# Single-residue edits to an antibody Fv modelled against the copper chaperone CopZ

The target was CopZ from an unclassified Massilia, possibly a single domain of it: MIHHSLQLASVLDVAGVIKVMDALRAVPGVDAVEAVSGERVVEVRFDQNRTSPQELGTVLARSGYPQQATRHAGGSCCGGCGG

The starting binder was an antibody Fv: VH: QVQLVQSGAEVKKPGSSVKVSCRASGGFDSDDGISWVRQAPGQGLEWMGGILDIDGTAHYAQKFQGRVTITADASTSTAYMELSSLRSEDTAVYYCARVVSYNRPGSGKNAYLIDYWGQGTLVTVSS VL: AIRMTQSPSSVSASVGDRVTITCRASQSIYNFLAWYQQKPGKAPKLLIYSASRLASGVPSRFSGSGSGTDFTLTISSLQPEDFATYYCQQNYDLPLTFGPGTKVDIK

Predicted structure:
């Protein structure tokens, strides 16, 4: 079992907590989900043989709760776009 | 933040109908539901029904089945509750409330949380 | 329909007191239980959802516990603004049903 923190782009309200927990609990391999209204972090415990942080992030984005974008250090928009 | 704004107070005669409106001033998410709850003077809260899921199906408490009609107009972000054949015991404050639906594990059914309430609409039924 | 009961029906307490309100469901509702606060002349306000989770902006002196059929709302140190009626509500199955309410008076 892996414990992982997902950082969302937006702060959760009560509806957001419910929707996020429902969406993640539906993923096979997820054992526990914790979220708090007023915060943007979601804690999840899952079986690494059944799912991954990438799959969980995709499920959240599909549910309307995308994670914060990760930016490369020192990169500009143009520097990142070409590959 | 969502705000639910309801139509104003009404005085009605027995046997007539009332239609209360509820507008979401911040708009609705496409999968938000709406419920209607009433409270007679000095009494508790009583769920009447709602449009609880994205499919737009209305659900009604058995007590009100046949007398209440709940509808929604997505283009105006407004829900309506119409109660017919009014009686004096229908005197109450009528609240609309936003509903969040989510899956009940292991059942294939949804659970429904009321998370925000409108200000209430007093309907008085008297001769 | 799932029947909800509450105890006590009313309580008078002093500022600073610990107040405990209980709620019982006629069948297991797991943790699908919410608590609402209603002040006179106002709409109810969500305090607790999923039995124990605080809604946004609710003071930490409020807490909820329980699962299955028995649930508790606790106010650890009663404040003057806590004068209100408190309702439990199951959201496990339709029709949604509320407890009869507990009136908390400050003395």
């Amino acid at each position: 079992m892996i414990h992982h923190s997902l950082q969302l782009a937006s702060v959760l309200d009560v509806a957001g907590v419910i929707k996020v927990m429902d969406a993640l609990r539906a993923v096979p391999g997820v054992d526990a989900v914790e979220a708090v209204s007023g915060e943007r972090v979601v804690e999840v415990r899952f079986d690494q043989n059944r799912t991954s942080p990438q799959e969980l992030g995709t499920v959240l984005a599909r549910s309307g709760y995308p994670q914060q974008a990760t930016r490369h250090a020192g990169g500009s928009c143009c520097g990142g776009c070409g590959g | 933040q969502v705000q639910l704004v309801q139509s104003g107070a009404e005085v009605k005669k027995p046997g007539s109908s009332v239609k209360v409106s509820c507008r979401a001033s911040g708009g609705f998410d496409s999968d938000d539901g709406i419920s209607w709850v009433r409270q007679a003077p000095g009494q508790g809260l009583e769920w009447m029904g709602g449009i609880l899921d994205i499919d737009g199906t209305a659900h009604y408490a058995q007590k009100f089945q046949g007398r209440v009609t709940i509808t929604a107009d997505a283009s105006t972000s407004t829900a309506y509750m119409e109660l017919s054949s009014l009686r004096s015991e229908d005197t109450a404050v009528y609240y609309c409330a936003r509903v969040v639906s989510y899956n009940r594990p292991g059942s294939g059914k949804n659970a429904y949380l009321i998370d925000y309430w409108g200000q209430g609409t007093l309907v008085t039924v008297s001769s | 329909a799932i029947r909800m009961t509450q105890s006590p029906s009313s309580v008078s307490a002093s500022v600073g007191d610990r107040v405990t309100i209980t709620c019982r469901a006629s069948q297991s509702i797991y943790n699908f239980l919410a608590w609402y606060q209603q002040k006179p002349g106002k709409a109810p306000k969500l305090l607790i959802y999923s039995a124990s989770r605080l809604a946004s902006g609710v003071p930490s002196r409020f807490s909820g516990s329980g699962s299955g059929t028995d649930f508790t709302l606790t106010i650890s140190s009663l404040q003057p603004e806590d004068f209100a009626t408190y309702y439990c509500q199951q959201n496990y199955d339709l029709p949604l049903t509320f407890g009869p309410g507990t009136k908390v008076d400050i003395k």

The site comprised the helical residues V14, A15, V17, I18, K19, M21, D22 and R25, the strand residue E34, and the loop residues L12, D13, A35, S37 and G38. Target residues carry no prefix, while H: and L: mark the binder's heavy and light chains, each numbered sequentially. All structures and changes in binding were computed, not measured. Each variant was compared with the working design, the best up to that point.

## 1. H:N103Y

H:N103, in CDR-H3, had no assignable contacts because the starting design could not be placed reliably on CopZ. The binder with H:N103Y was predicted to be weaker than the working design. It too lacked a dependable placement, so contacts could not explain the loss.

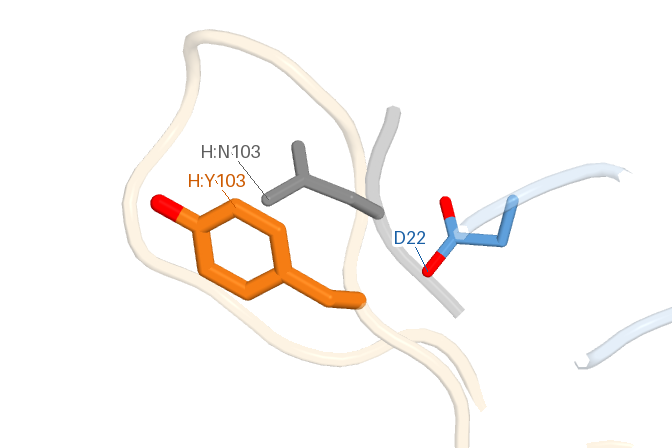
H:N103Y near D22, with the old side chain in gray, the new in orange and target residues in blue. Dashes in these pictures mark polar contacts in a single prediction; the description keeps to bonds found in a majority of the models.

## 2. L:R53N

The partners of L:R53, in CDR-L2, were likewise unknown. Here a shorter, neutral asparagine lowered predicted binding. The complex remained uncertain and offered no structural explanation.

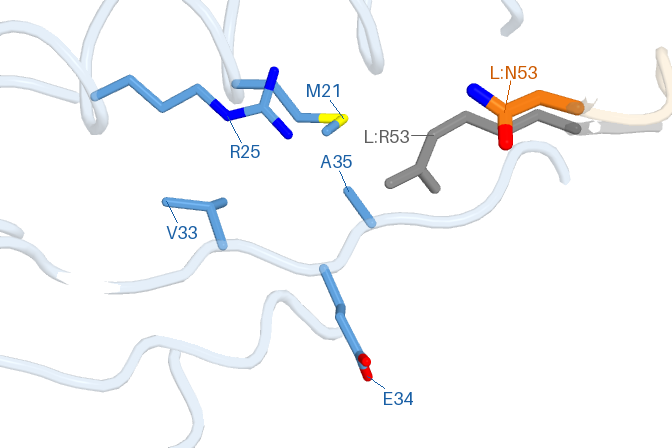
L:R53N with M21, R25, E34 and A35.

## 3. L:Y49R

L:Y49, a framework residue bordering CDR-L2, also had no established contacts. On this prediction, exchanging its ring for a positively charged arginine would weaken binding. Again no trustworthy arrangement emerged, and the starting design stayed in place.

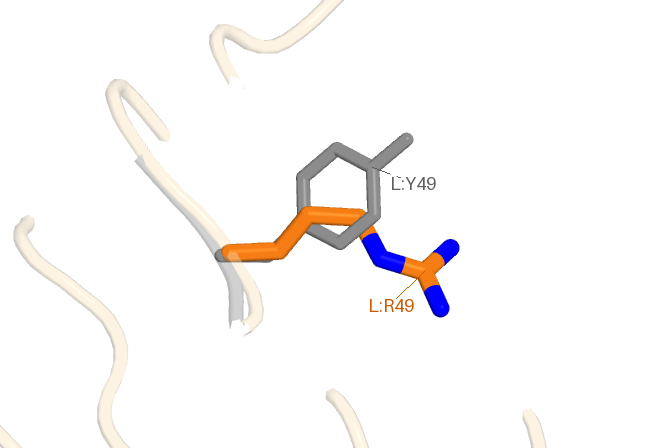
L:Y49R, with the old binder superimposed on the new pose and no target residue close enough to draw.

## 4. L:Y49F

This edit removed only the hydroxyl of the same tyrosine, whose partners were still undefined. The binder with L:Y49F was predicted to be stronger and became the working design. The complex now had a credible geometry, with the ring against V14, V17 and I18. These aliphatic side chains offer no hydrogen-bonding partner, so a wholly nonpolar ring probably suited them better.

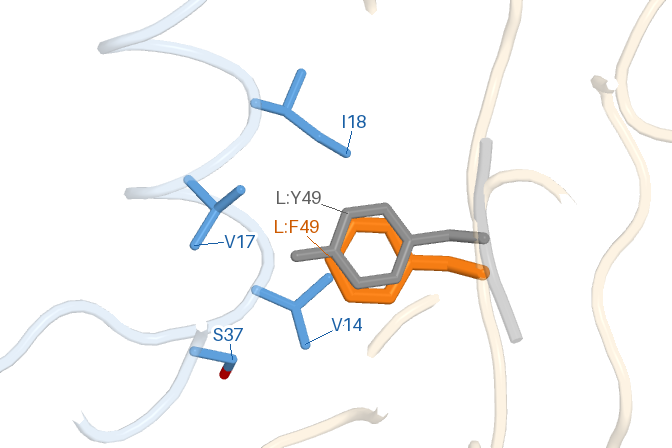
L:Y49F with V14, V17, I18 and S37.

## 5. L:S56L

L:S56, in CDR-L2, only brushed L12, D13, V14, S37 and G38. Here leucine raised predicted binding and was carried forward. It rested against D13 and S37, although H:R98 lost its salt bridge with D13 and H:D115 its contact with V14. Closer packing by the larger side chain may have outweighed those losses.

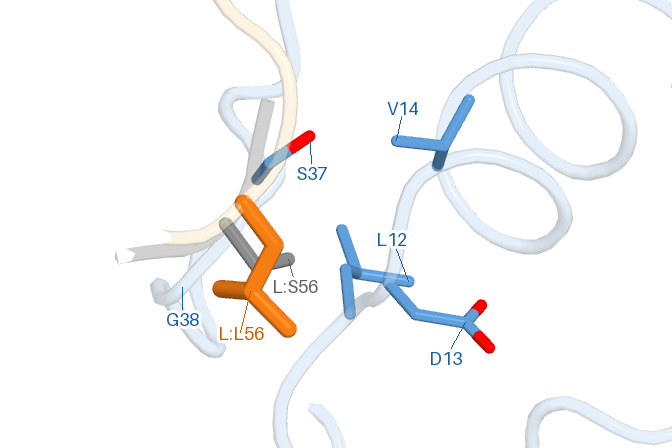
L:S56L with L12, D13, V14, S37 and G38.

## 6. L:L54K

L:L54, in CDR-L2, made marginal contact with S37. On this prediction, lysine would leave binding essentially unchanged, so leucine was retained. The variant formed a backbone hydrogen bond to S37, an interaction that presumably owed little to the side chain.

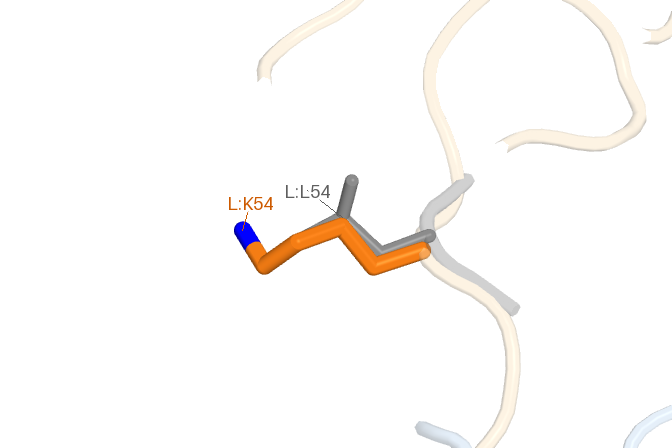
L:L54K, with no target residue close enough to draw.

## 7. H:D29N

H:D29, in CDR-H1, lay at the fringe of K19. The binder with H:D29N was comparable to the working design in predicted binding and was not adopted. Asparagine made equally faint contact, suggesting that the negative charge contributed little at this stage.

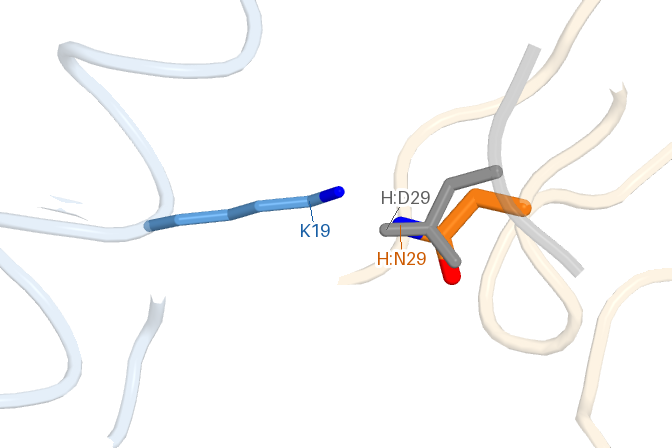
H:D29N with K19.

## 8. L:R53H

In the working design, L:R53 lay against M21, formed a salt bridge with E34 and hydrogen-bonded to the backbone of A35, despite the like charge of R25 nearby. Here histidine lowered predicted binding sharply. Only the M21 contact survived, and the H:D32 salt bridge with K19 and the L:L56 contact with D13 also disappeared. Shorter and largely uncharged, histidine probably could not replace arginine's polar interactions.

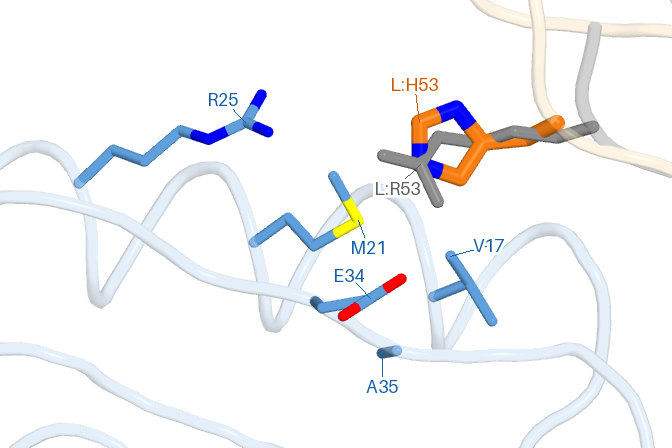
L:R53H with M21, R25, E34 and A35.

## 9. H:Y102Q

H:Y102, in CDR-H3, leaned on I18. On this prediction, glutamine would make binding much stronger, and the variant became the working design. Glutamine also leaned on I18, so the contacts did not account for the gain. A slimmer, more flexible side chain may simply have fitted the helix more easily.

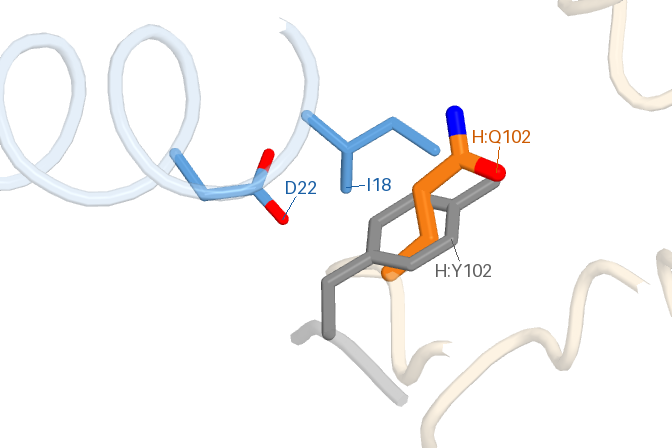
H:Y102Q with I18 and D22.

## 10. L:F49N

L:F49 covered V14, V17 and I18. The binder with L:F49N was predicted to be far weaker than the working design. It could no longer be positioned with confidence, plausibly because a small polar amide was a poor cover for this hydrophobic patch.

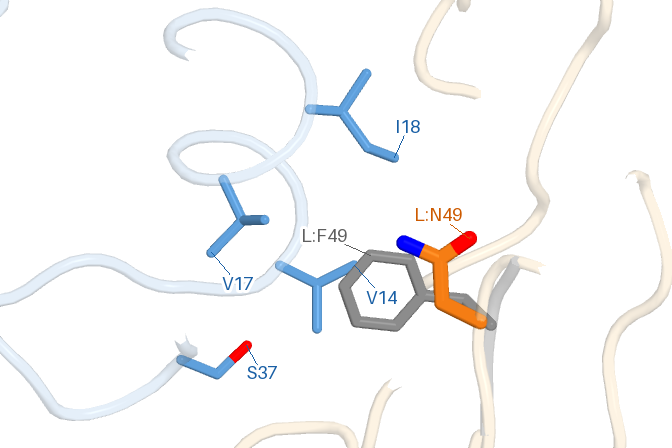
L:F49N superimposed on the earlier design's pose, with V14, V17, I18 and S37.

## 11. H:S101F

H:S101, in CDR-H3, grazed I18 and D22. Here phenylalanine kept predicted binding steady and was not taken up. It came into no firmer contact with either residue, suggesting that the added bulk pointed away from the target.

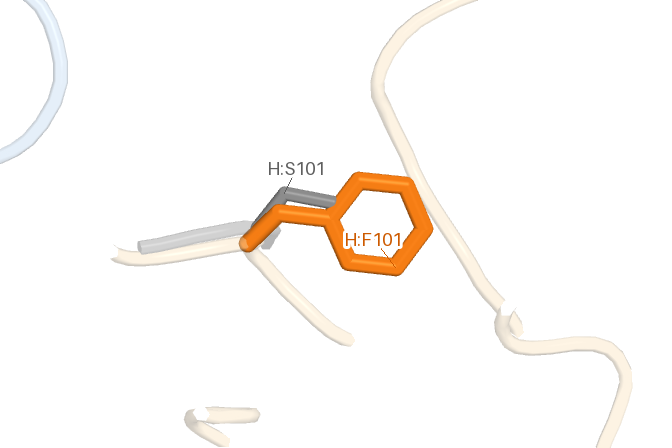
H:S101F, with no target residue close enough to draw.

## 12. L:A55W

L:A55, in CDR-L2, lightly touched V14 and S37. On this prediction, tryptophan would make binding much weaker. The complex lost its defined arrangement, perhaps because the indole had no room between the loop and the target.

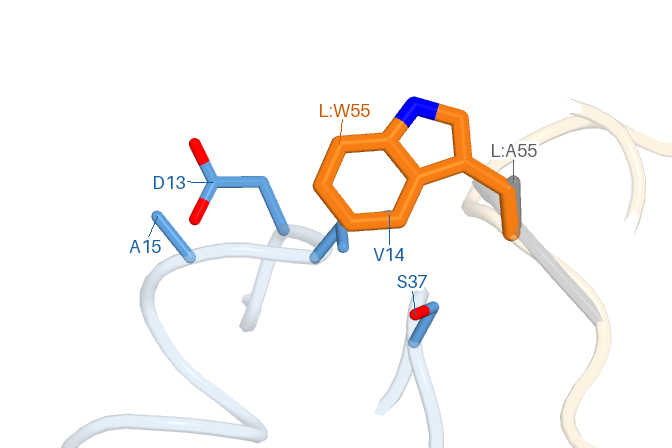
L:A55W superimposed on the earlier design's pose, with D13, V14, A15 and S37.

## 13. H:S101Y

This edit placed tyrosine where H:S101 skimmed I18 and D22. The binder with H:S101Y roughly matched the working design in predicted binding, and serine stayed. The contacts remained slight, as with phenylalanine, so the hydroxyl apparently found no useful partner.

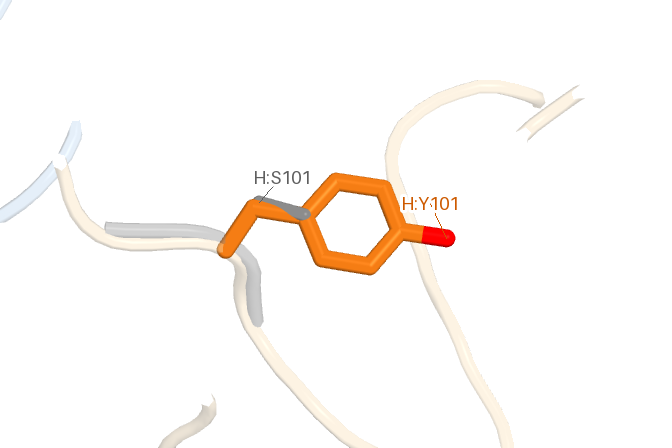
H:S101Y, with no target residue close enough to draw.

## 14. H:N103K

H:N103 now sat against D22 and made a backbone hydrogen bond to it. Here lysine held predicted binding level and was not adopted. Both interactions persisted, but no salt bridge appeared, so proximity to an acid was apparently not enough to make the positive charge useful.

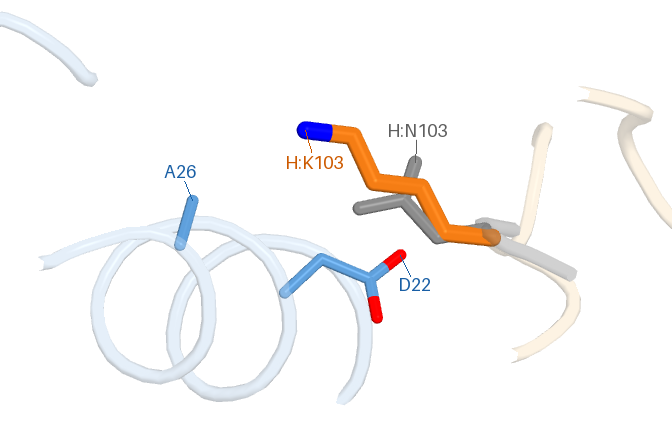
H:N103K with D22 and A26.

## 15. L:R53S

L:R53 still engaged M21, E34 and A35, close to R25. On this prediction, serine would weaken binding. It kept no stable contact with the target. As with histidine, losing the interactions with E34 and A35 probably cost more than was gained by easing repulsion from R25.

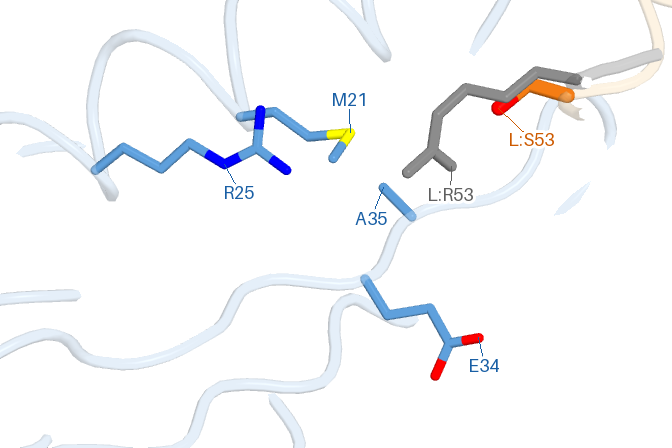
L:R53S with M21, R25, E34 and A35.

## 16. H:N103A

This edit trimmed H:N103, the partner of D22, to a methyl side chain. The binder with H:N103A was predicted to be on a par with the working design, which was retained. Alanine preserved both the packing and the hydrogen bond, implying that the main chain did most of the work. The earlier loss with tyrosine, in a different background, remained unexplained.

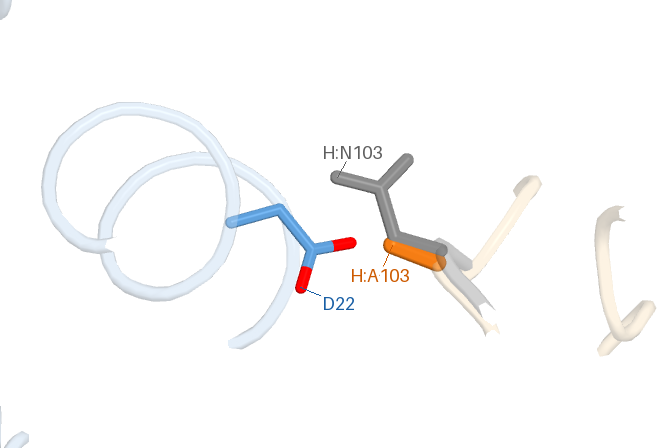
H:N103A with D22.

## 17. L:A55F

Phenylalanine replaced L:A55, which lay just within reach of V14 and S37. Here the edit lowered predicted binding severely. As with tryptophan, no reliable complex was obtained, supporting the inference that alanine's light contacts reflected a confined position with no space for a ring.

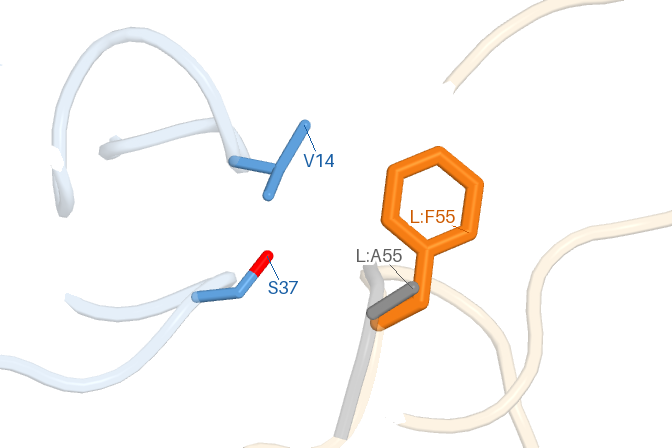
L:A55F with V14 and S37.

## 18. L:F49E

Glutamate replaced the L:F49 ring that lay over V14, V17 and I18. On this prediction, binding would be far weaker. The binder's placement again became uncertain. Burying a carboxylate against aliphatic residues is costly, and tyrosine, arginine, asparagine and glutamate had now all fared worse than phenylalanine, consistent with a need for a nonpolar group.

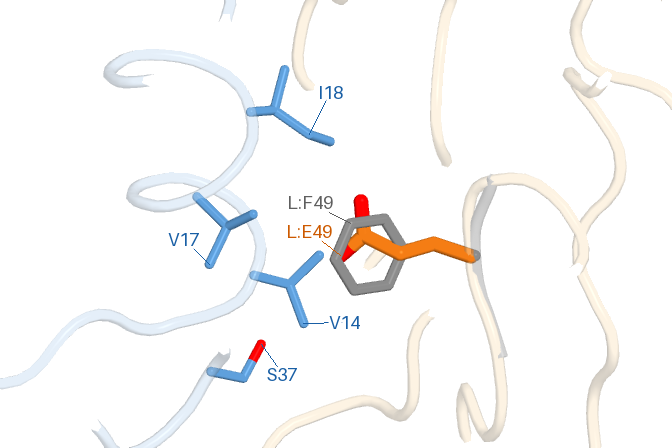
L:F49E superimposed on the earlier design's pose, with V14, V17, I18 and S37.

## The resulting design and what the target favored

The best design overall combined L:Y49F, L:S56L and H:Y102Q: VH: QVQLVQSGAEVKKPGSSVKVSCRASGGFDSDDGISWVRQAPGQGLEWMGGILDIDGTAHYAQKFQGRVTITADASTSTAYMELSSLRSEDTAVYYCARVVSQNRPGSGKNAYLIDYWGQGTLVTVSS VL: AIRMTQSPSSVSASVGDRVTITCRASQSIYNFLAWYQQKPGKAPKLLIFSASRLALGVPSRFSGSGSGTDFTLTISSLQPEDFATYYCQQNYDLPLTFGPGTKVDIK

It was predicted to bind far better than the starting design, and its interface was modelled with confidence.

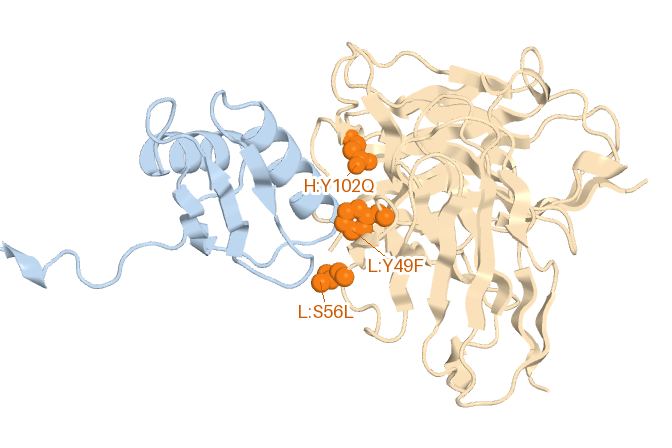
The whole final complex, with the target in pale blue, the binder in pale orange and side chains differing from the start as orange spheres.

The predictions favored nonpolar cover for the helix face from V14 to I18. L:F49 was central, supported by L:L46 on V14, H:V100 on A15 and I18, and H:L113 on I18. At H:102, also against I18, glutamine was strongly preferred to tyrosine.

Around this core, they favored arginine at L:53, long enough to lie on M21 and reach E34 and A35, and leucine over serine at L:56, against D13 and S37. H:D29 and H:D32 both formed salt bridges with K19 in the final model, although neutralizing H:D29 had earlier made little difference. L:L54 and H:N103 contributed backbone hydrogen bonds to S37 and D22, respectively, and neither these positions nor H:101 gained from the side chains tried.

The predictions argued against polar or charged groups at L:49, aromatic bulk at L:55 and shorter replacements for L:R53.